# Tuning a minibinder against a Leptospira PF11300 domain protein

The target is a PF11300 domain protein from Leptospira: MSKKEKRLSAFDENRPGGDDRNLVELDKDSNLVKLRNLHRSTIGAAMNTIRNAILTGEELVRIKSNLSHGKFIPYIESNKDFIGFDKRMASNYIRFYENRESIKEAKSIREALRMISDLNKSEKEINPVETKGEEPKIIYTRFKSGKPLNPKEKKILKEFLVGEKERILIAAKTKISEIEKDLNSI

The starting minibinder is: GEDDLTPDEKIWANTIDLLNLLQQAPPGSEEELFQEYIEESFGDKIGNFTPEQLEIVEQMRQLFMEFAAIPNPSPDDYQEFAMKFIELAEEAQ

A model of the two together, with the target as the first chain:
């Protein structure tokens, strides 16, 4: 197909300039163009994936702060075909930004999400009942970071972790018992 | 340990990670990358997939191999692949 013929065909269906719907969308809200470019950089950039995901989240937070209450989700959802992602992915990008200091060493999106999930889970499980949860939790954080613990702190952490292990075992045993009961009734 | 990620989070994260691994991969490793994606996304559940679910996985494989064969994919190629591939993955499970 000659260059002229391809160009005429593109003009009617696929032409990037003029009145093509894709170029009319270049008049779109600059926030949306930036979101699309950040998302495209995230899915197409091997060495900068976590950084680009954090930047996408930062921009989403900025946009949300500039919109009236209740307008953010409709804004994302009405433009999802243009920006390439939906409200669920927007939520994940915001989580990346909010947790950026904890995930900056992550090597993959999956690893970063697991880091965020583990942080939330650890905080919840450390303080399930009335205890001095802040002291053992602070000690545990220092232990996980490789900091030395004195003998008193080691005892406190050991007692805390033994209790957490026991709690988890009881919960798992209960769930397994429920599954076994259901299996027996098939 | 325990994977608290929702199915959607796994598929989304693993798809982005697959695309980034593909950019660094030696020629001929595409099938291995796809198989790793399937293991990470579906795990042991794939052993219990119905023939219909396995057909969707085959469609995913074909789509990935076609994308991987593009010598210099555009941003539109990435976005189109990612959207279609994620949709298939969600349908398969």
């Amino acid at each position: 197909m000659s260059k002229k013929e391809k160009r005429l065909s593109a003009f009617d269906e696929n032409r990037p300039g003029g009145d093509d719907r894709n170029l009319v969308e270049l008049d779109k809200d600059s926030n949306l163009v930036k979101l699309r470019n950040l998302h495209r950089s995230t899915i197409g950039a091997a060495m900068n994936t976590i950084r680009n995901a954090i930047l996408t989240g930062e921009e989403l937070v900025r946009i949300k702060s500039n919109l009236s209450h209740g307008k953010f989700i409709p804004y994302i959802e009405s433009n999802k075909d243009f920006i390439g992602f939906d409200k669920r992915m927007a939520s994940n990008y915001i989580r990346f930004y909010e947790n950026r200091e904890s995930i900056k060493e992550a090597k993959s999106i999956r690893e970063a999400l697991r880091m965020i999930s583990d942080l939330n889970k650890s905080e919840k499980e450390i303080n399930p009942v009335e205890t001095k949860g802040e002291e053992p939790k602070i000690i545990y954080t220092r232990f996980k970071s490789g900091k030395p613990l004195n003998p008193k702190e080691k005892k406190i952490l050991k007692e805390f972790l033994v209790g957490e292990k026991e709690r988890i075992l009881i919960a798992a045993k209960t769930k397994i018992s429920e599954i076994e009961k259901d299996l027996n009734s098939i | 340990g325990e994977d608290d990620l929702t199915p959607d989070e796994k598929i989304w994260a693993n798809t982005i990670d697959l695309l980034n691994l593909l950019q660094q991969a030696p020629p001929g490793s595409e099938e291995e990358l796809f198989q790793e994606y399937i293991e990470e996304s579906f795990g042991d559940k794939i052993g219990n997939f119905t023939p219909e679910q396995l057909e969707i996985v085959e469609q995913m494989r074909q789509l990935f191999m076609e994308f991987a064969a593009i010598p210099n994919p555009s941003p539109d190629d990435y976005q189109e692949f990612a959207m279609k591939f994620i949709e298939l993955a969600e349908e398969a499970q």

All structures and outcomes here are computed, not measured in experiments.

## 1. N14→Y + Q79→M

The starting binder has no reliable placement on the target, so the partners of its N14 (helix 1) and Q79 (helix 5) are unknown. How does binding shift, if at all, with N14→Y + Q79→M?

It is predicted to shift downward, and the starting design remains the current lead. This variant cannot be placed either, so contacts offer no explanation.

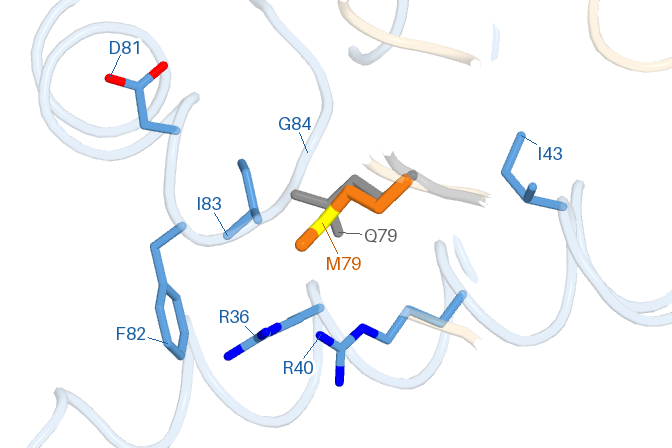
Q79→M, with the old side chain gray, the new one orange, and target residues including R40, D81 and F82 blue. Dashes in these pictures mark polar contacts in a single prediction; some don't hold up in repeat predictions, and the text doesn't count them.

## 2. N20→L + E90→W

Consider N20→L + E90→W, which makes two polar positions in helices 1 and 5 hydrophobic, neither with known contacts. Does it raise, lower or preserve binding?

It lowers predicted binding and is dropped. With the binding mode still uncertain, the cause is unclear.

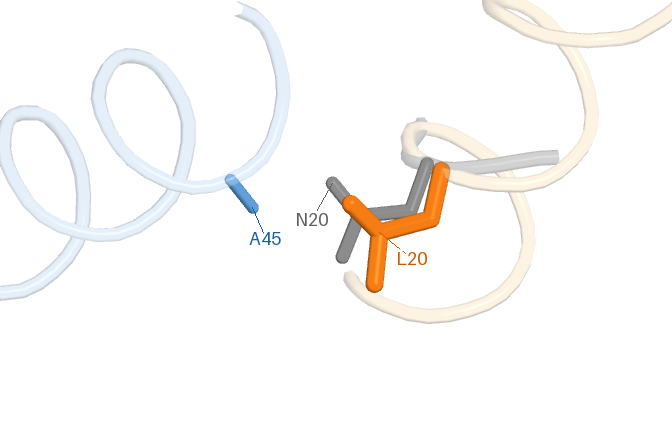
N20→L near target A45, with the old binder overlaid on the new pose.

## 3. A82→F + E90→H

Binder A82 and E90 lie in helix 5, with no established partners. Should A82→F + E90→H go into affinity maturation?

Yes; predicted binding rises greatly, making this the current lead. The binder now docks convincingly, with its F82 against target H39, I43 and M89, and its H90 against target R88. The phenyl ring plausibly covers a hydrophobic patch that alanine cannot reach, though either mutation could contribute.

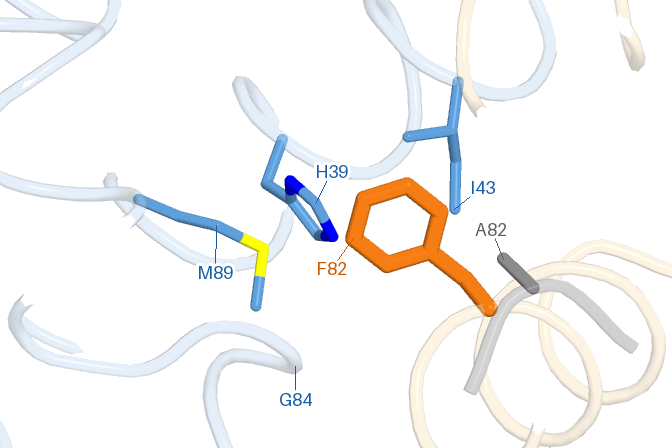
A82→F among target H39, I43, G84 and M89.

## 4. D4→N + I16→P

The binder's loop residue D4 forms a salt bridge with target K121, while I16 in helix 1 rests on target T42 and I109. Which way, if any, does D4→N + I16→P move binding?

Predicted binding falls sharply, and the current lead stands. No reliable complex emerges. Proline may distort helix 1, and asparagine lacks the charge for the salt bridge; either could be responsible.

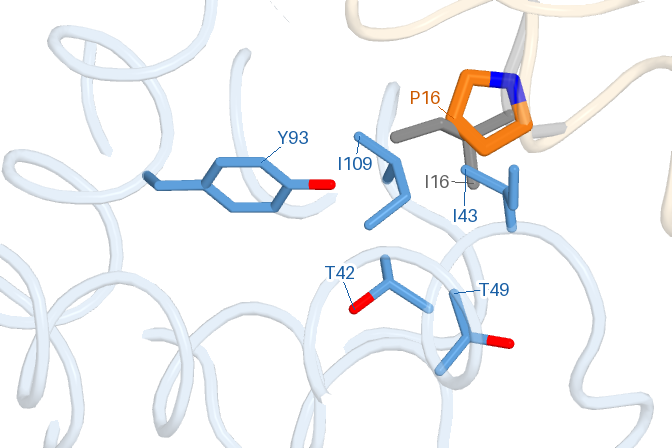
I16→P overlaid on the earlier pose, near target T42, I43 and I109.

## 5. E9→K + Q79→F

Binder E9, in helix 1, pairs with target R95. Binder Q79 touches target G84 and hydrogen-bonds to target R40 and the backbone of D81 and F82. Does E9→K + Q79→F raise, lower or preserve binding?

It lowers modelled binding severely and is discarded. The binder no longer docks reliably, perhaps because lysine repels the target arginine and a phenyl ring cannot make glutamine's hydrogen bonds.

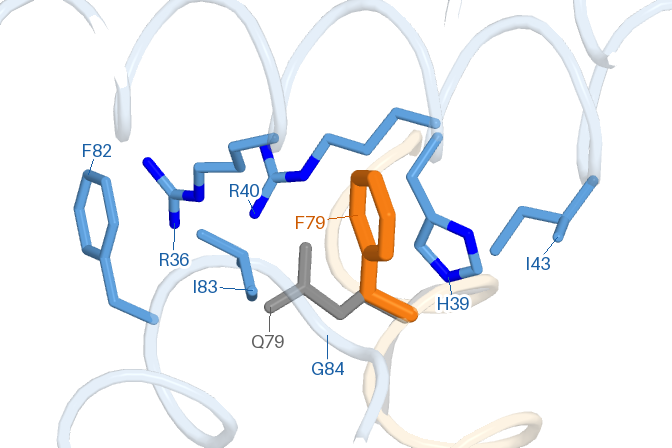
Q79→F overlaid on the earlier pose, near target R40, F82 and G84.

## 6. N20→H + E36→K

Binder N20 hydrogen-bonds to target T49, while E36 in helix 2 has no lasting contact. Does N20→H + E36→K belong in affinity maturation?

Yes; a large predicted gain makes it the current lead. Binder H20 hydrogen-bonds to the backbone of target T42 and I43 and nestles against A45, A46 and T49. Binder Q79 also reaches target R36, while binder D17 leaves target S108 and I109.

Histidine seems suited to the end of this target helix, offering both polar atoms and a flat packing surface. Binder K36 finds no steady partner, although its reversed charge could matter indirectly.

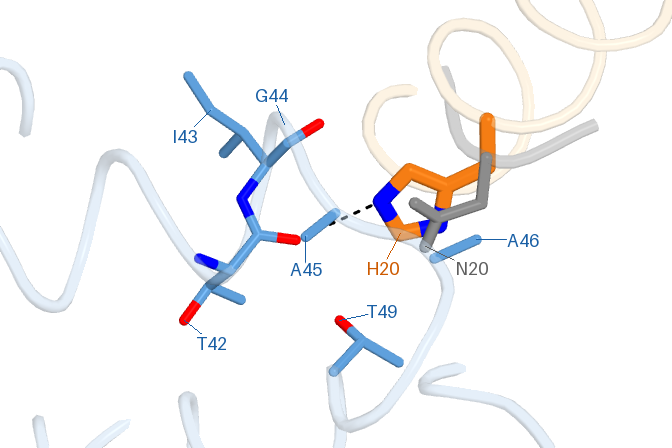
N20→H beside target T42, I43, A45, A46 and T49.

## 7. W12→I + Q79→D

Binder W12, in helix 1, sits among target M89, N92, Y93, F96, I109 and L113. Binder Q79 still bonds to target R40 and the nearby backbone. How does binding respond to W12→I + Q79→D?

It is predicted to drop steeply, so neither mutation is kept. The docking becomes uncertain. Isoleucine probably underfills the largely hydrophobic pocket, while aspartate is shorter than glutamine and lacks its hydrogen-bond donor.

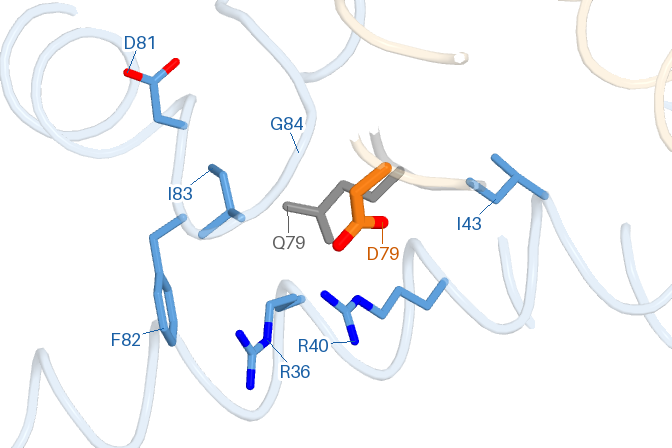
Q79→D overlaid on the earlier pose, near target R36, R40, D81 and F82.

## 8. M83→S + I86→V

Consider M83→S + I86→V in helix 5, where the methionine touches target D81 and G84 and the isoleucine touches target M89. Does binding rise, fall or hold?

Predicted binding roughly holds, leaving the current lead unchanged. The serine hydrogen-bonds to the backbone of target G84, and the valine still reaches M89, suggesting that neither position needs its full bulk.

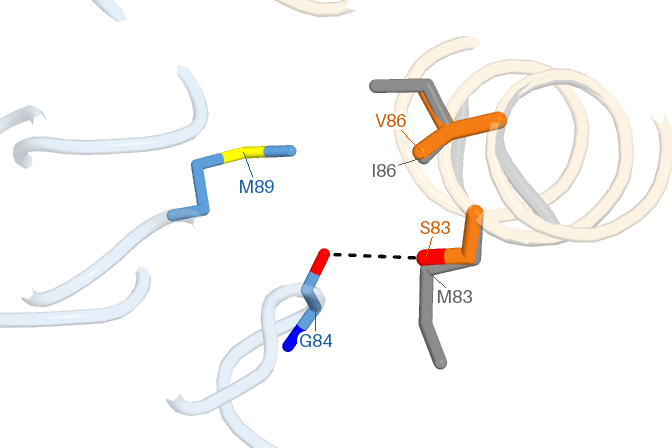
M83→S + I86→V by target G84 and M89, with the old binder overlaid on the new pose.

## 9. E2→D + M83→Q

The binder's loop residue E2 lies against target R110 in a salt bridge, and binder M83 meets target D81 and G84. Should E2→D + M83→Q go into affinity maturation?

It is optional; predicted binding is about the same, and the current lead stays. The aspartate keeps the salt bridge, while the glutamine hydrogen-bonds to target D81 and still touches G84. The old and new interactions appear comparable.

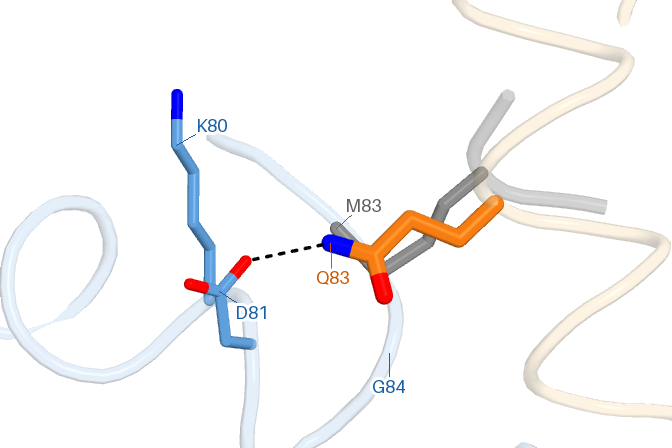
M83→Q beside target K80, D81 and G84.

## 10. W12→F + Y78→K

Binder W12 fills the pocket around target Y93 and F96, and Y78 in helix 5 leans on target G44. How does binding shift, if at all, with W12→F + Y78→K?

It hardly shifts in the prediction, and the pair is not adopted. Phenylalanine touches the same pocket residues as tryptophan, suggesting that a smaller aromatic ring can serve. The lysine only grazes target I43 and G44, but new contacts, including a salt bridge from binder D76 to target R36, may compensate.

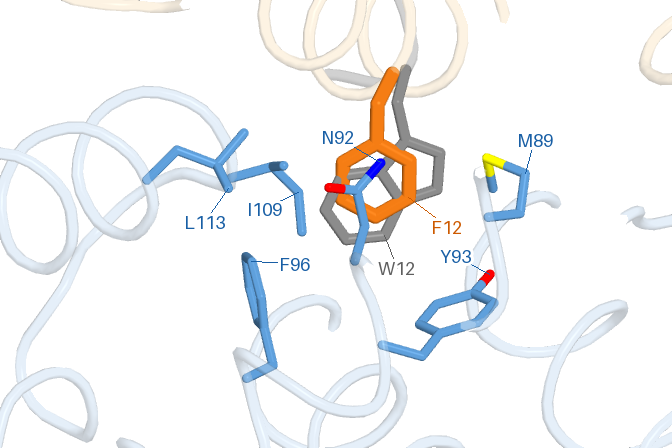
W12→F among target M89, Y93, F96 and L113, with the old binder overlaid on the new pose.

## 11. D8→W + W12→L + H20→F + M83→Y

In binder helix 1, D8 brushes target R88 and N92, W12 occupies the pocket, and H20 bonds to the target backbone. Binder M83 contacts target D81 and G84. Does D8→W + W12→L + H20→F + M83→Y strengthen, weaken or preserve binding?

It greatly weakens predicted binding and is set aside. No dependable complex remains. Poorer pocket filling and the loss of histidine's hydrogen bonds are plausible causes, but the four effects cannot be separated.

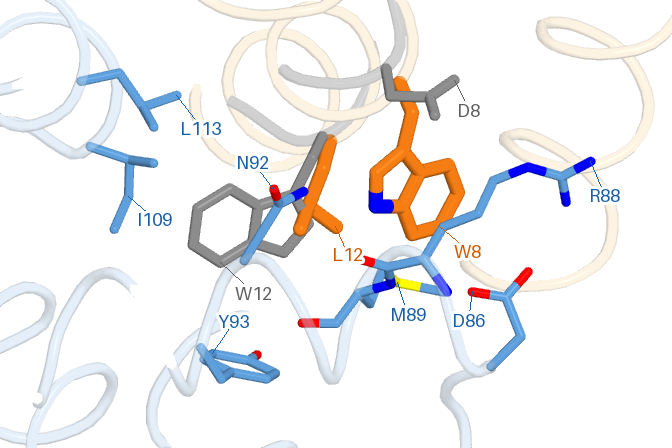
D8→W + W12→L overlaid on the earlier pose, near target R88, M89, N92 and Y93.

## 12. N14→D + L22→S + S41→T + Y78→K

Binder N14 hydrogen-bonds to target R110, and binder Y78 rests on target G84. The binder's L22 (helix 1) and S41 (helix 2) have no consistent partners. Should N14→D + L22→S + S41→T + Y78→K advance?

Yes; predicted binding improves, and this becomes the current lead. Binder D14 forms a salt bridge with target R110, which binder T41 just brushes. Binder K78 hydrogen-bonds to the backbone of target G44, while binder S22 remains unengaged. Elsewhere, binder L5 and L19 gain contact with target R114 and I43, respectively. The new charge pair is a likely contributor, though it is not tested alone.

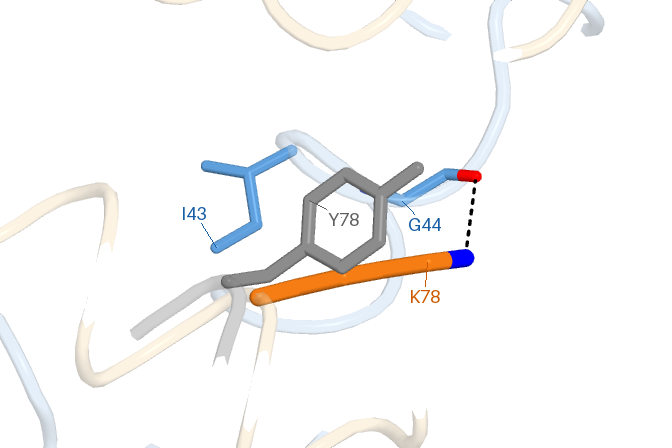
Y78→K next to target I43 and G44.

## 13. E9→Y + H20→V

Binder E9 pairs with target R95 and touches L113, while binder H20 now bonds to the backbone of target T42, I43 and A45. Where does E9→Y + H20→V take binding?

Far downward, according to the prediction, so the current lead stays. The binder's placement becomes unreliable, possibly because tyrosine lacks the negative charge and valine's side chain cannot hydrogen-bond.

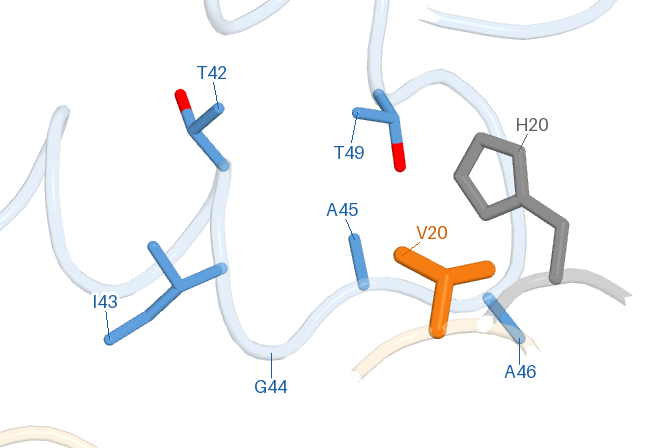
H20→V near target T42, I43, A45 and T49.

## 14. D8→E + H20→Q + T41→S + Q79→E

Consider D8→E + H20→Q + T41→S + Q79→E. Binder D8 skims target R88 and N92, binder T41 skims target R110, and binder H20 and Q79 both bond to the target backbone. Is binding raised, lowered or preserved?

Predicted binding is much lower, and the design is dropped. Yet binder E8 hydrogen-bonds to target N92, and binder Q20 keeps histidine's backbone bonds. Binder E79 gains salt bridges with target R36 and R40 but loses the bonds to the backbone of D81 and F82. The binder's S41 loses its light contact, and its K78 no longer bonds to target G44. Salt bridges may be a poor substitute for the amide at position 79, though the contacts do not settle the cause.

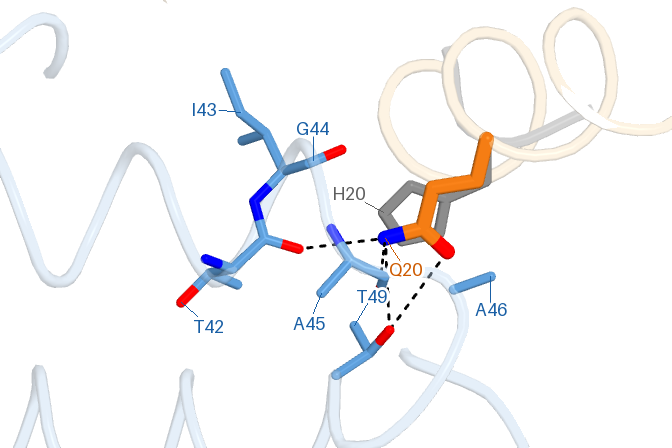
H20→Q beside target T42, I43, A45, A46 and T49.

## 15. W12→L + D14→N

Binder W12 spans the hydrophobic pocket, and binder D14 pairs with target R110. Is W12→L + D14→N worth taking into affinity maturation?

No; it severely undermines predicted binding. Leucine stays in the pocket but misses target Y93 and L113, and asparagine reduces the salt bridge to a hydrogen bond, although binder D17 now pairs with target R110. Since earlier leads dock well with asparagine here, the underfilled pocket seems the larger problem.

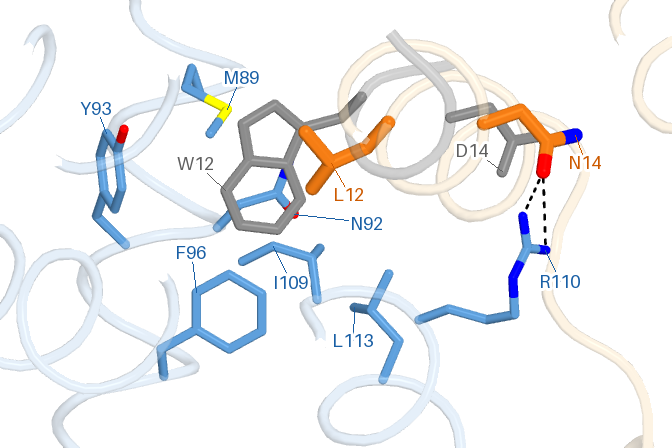
W12→L + D14→N with target Y93, F96, R110 and L113.

## 16. D4→E + H20→V

Binder D4 pairs with target K121 but lies near the target's similarly charged D118. Binder H20 bonds to the backbone of target T42, I43 and A45. How does binding shift, if at all, with D4→E + H20→V?

Computed binding shifts sharply downward, and the current lead holds. Glutamate preserves the salt bridge, whereas valine loses the hydrogen bonds and only grazes target T42, A45 and T49. That points to position 20 as the likelier cause.

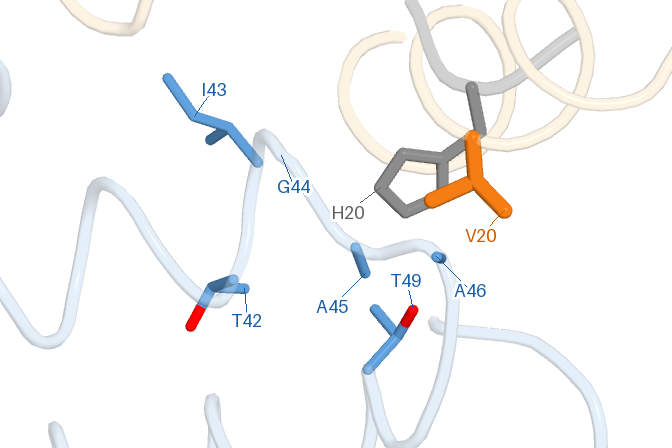
H20→V with target T42, A45, A46 and T49.

## What this target wants from a binder

The best overall is design 12, which carries N14→D + N20→H + L22→S + E36→K + S41→T + Y78→K + A82→F + E90→H. It has a confidently modelled interface and is predicted to bind far better than the start.

Its sequence is: GEDDLTPDEKIWADTIDLLHLSQQAPPGSEEELFQKYIEETFGDKIGNFTPEQLEIVEQMRQLFMEFAAIPNPSPDDKQEFFMKFIELAHEAQ

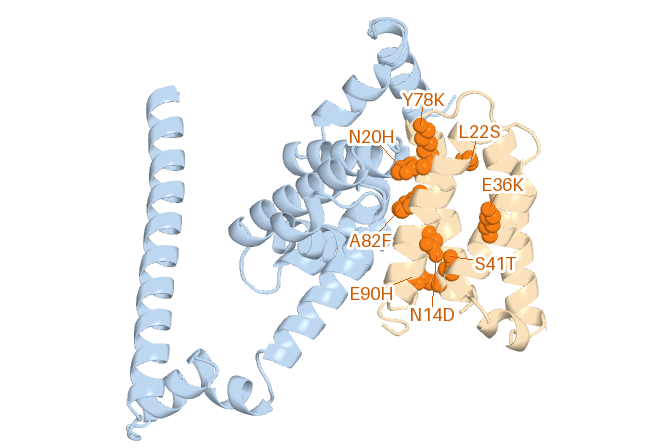
The final complex, with the target pale blue, the binder pale orange, and side chains that differ from the start as orange spheres.

The predictions favor an interface carried by binder helices 1 and 5, although each residue's role is inferred from mutations made in groups. For packing, they favor aromatic rings: tryptophan or phenylalanine at binder position 12, reaching target Y93 and L113, and phenylalanine at 82, against target H39, I43 and M89. For hydrogen bonds to the target backbone, they favor histidine at 20 and glutamine at 79.

Around these anchors, the favored binder meets positive charges with acidic side chains: its D4, E9 and D14 pair with target K121, R95 and R110, respectively, and its D76 with target R21 and R40. Binder H90 adds contact with target R88, while binder positions 2, 78, 83 and 86 appear more tolerant of change.

The predictions argue against aliphatic residues at 12, hydrophobic replacements at 20, acidic or hydrophobic ones at 79, loss of the negative charge at 9, and proline within helix 1.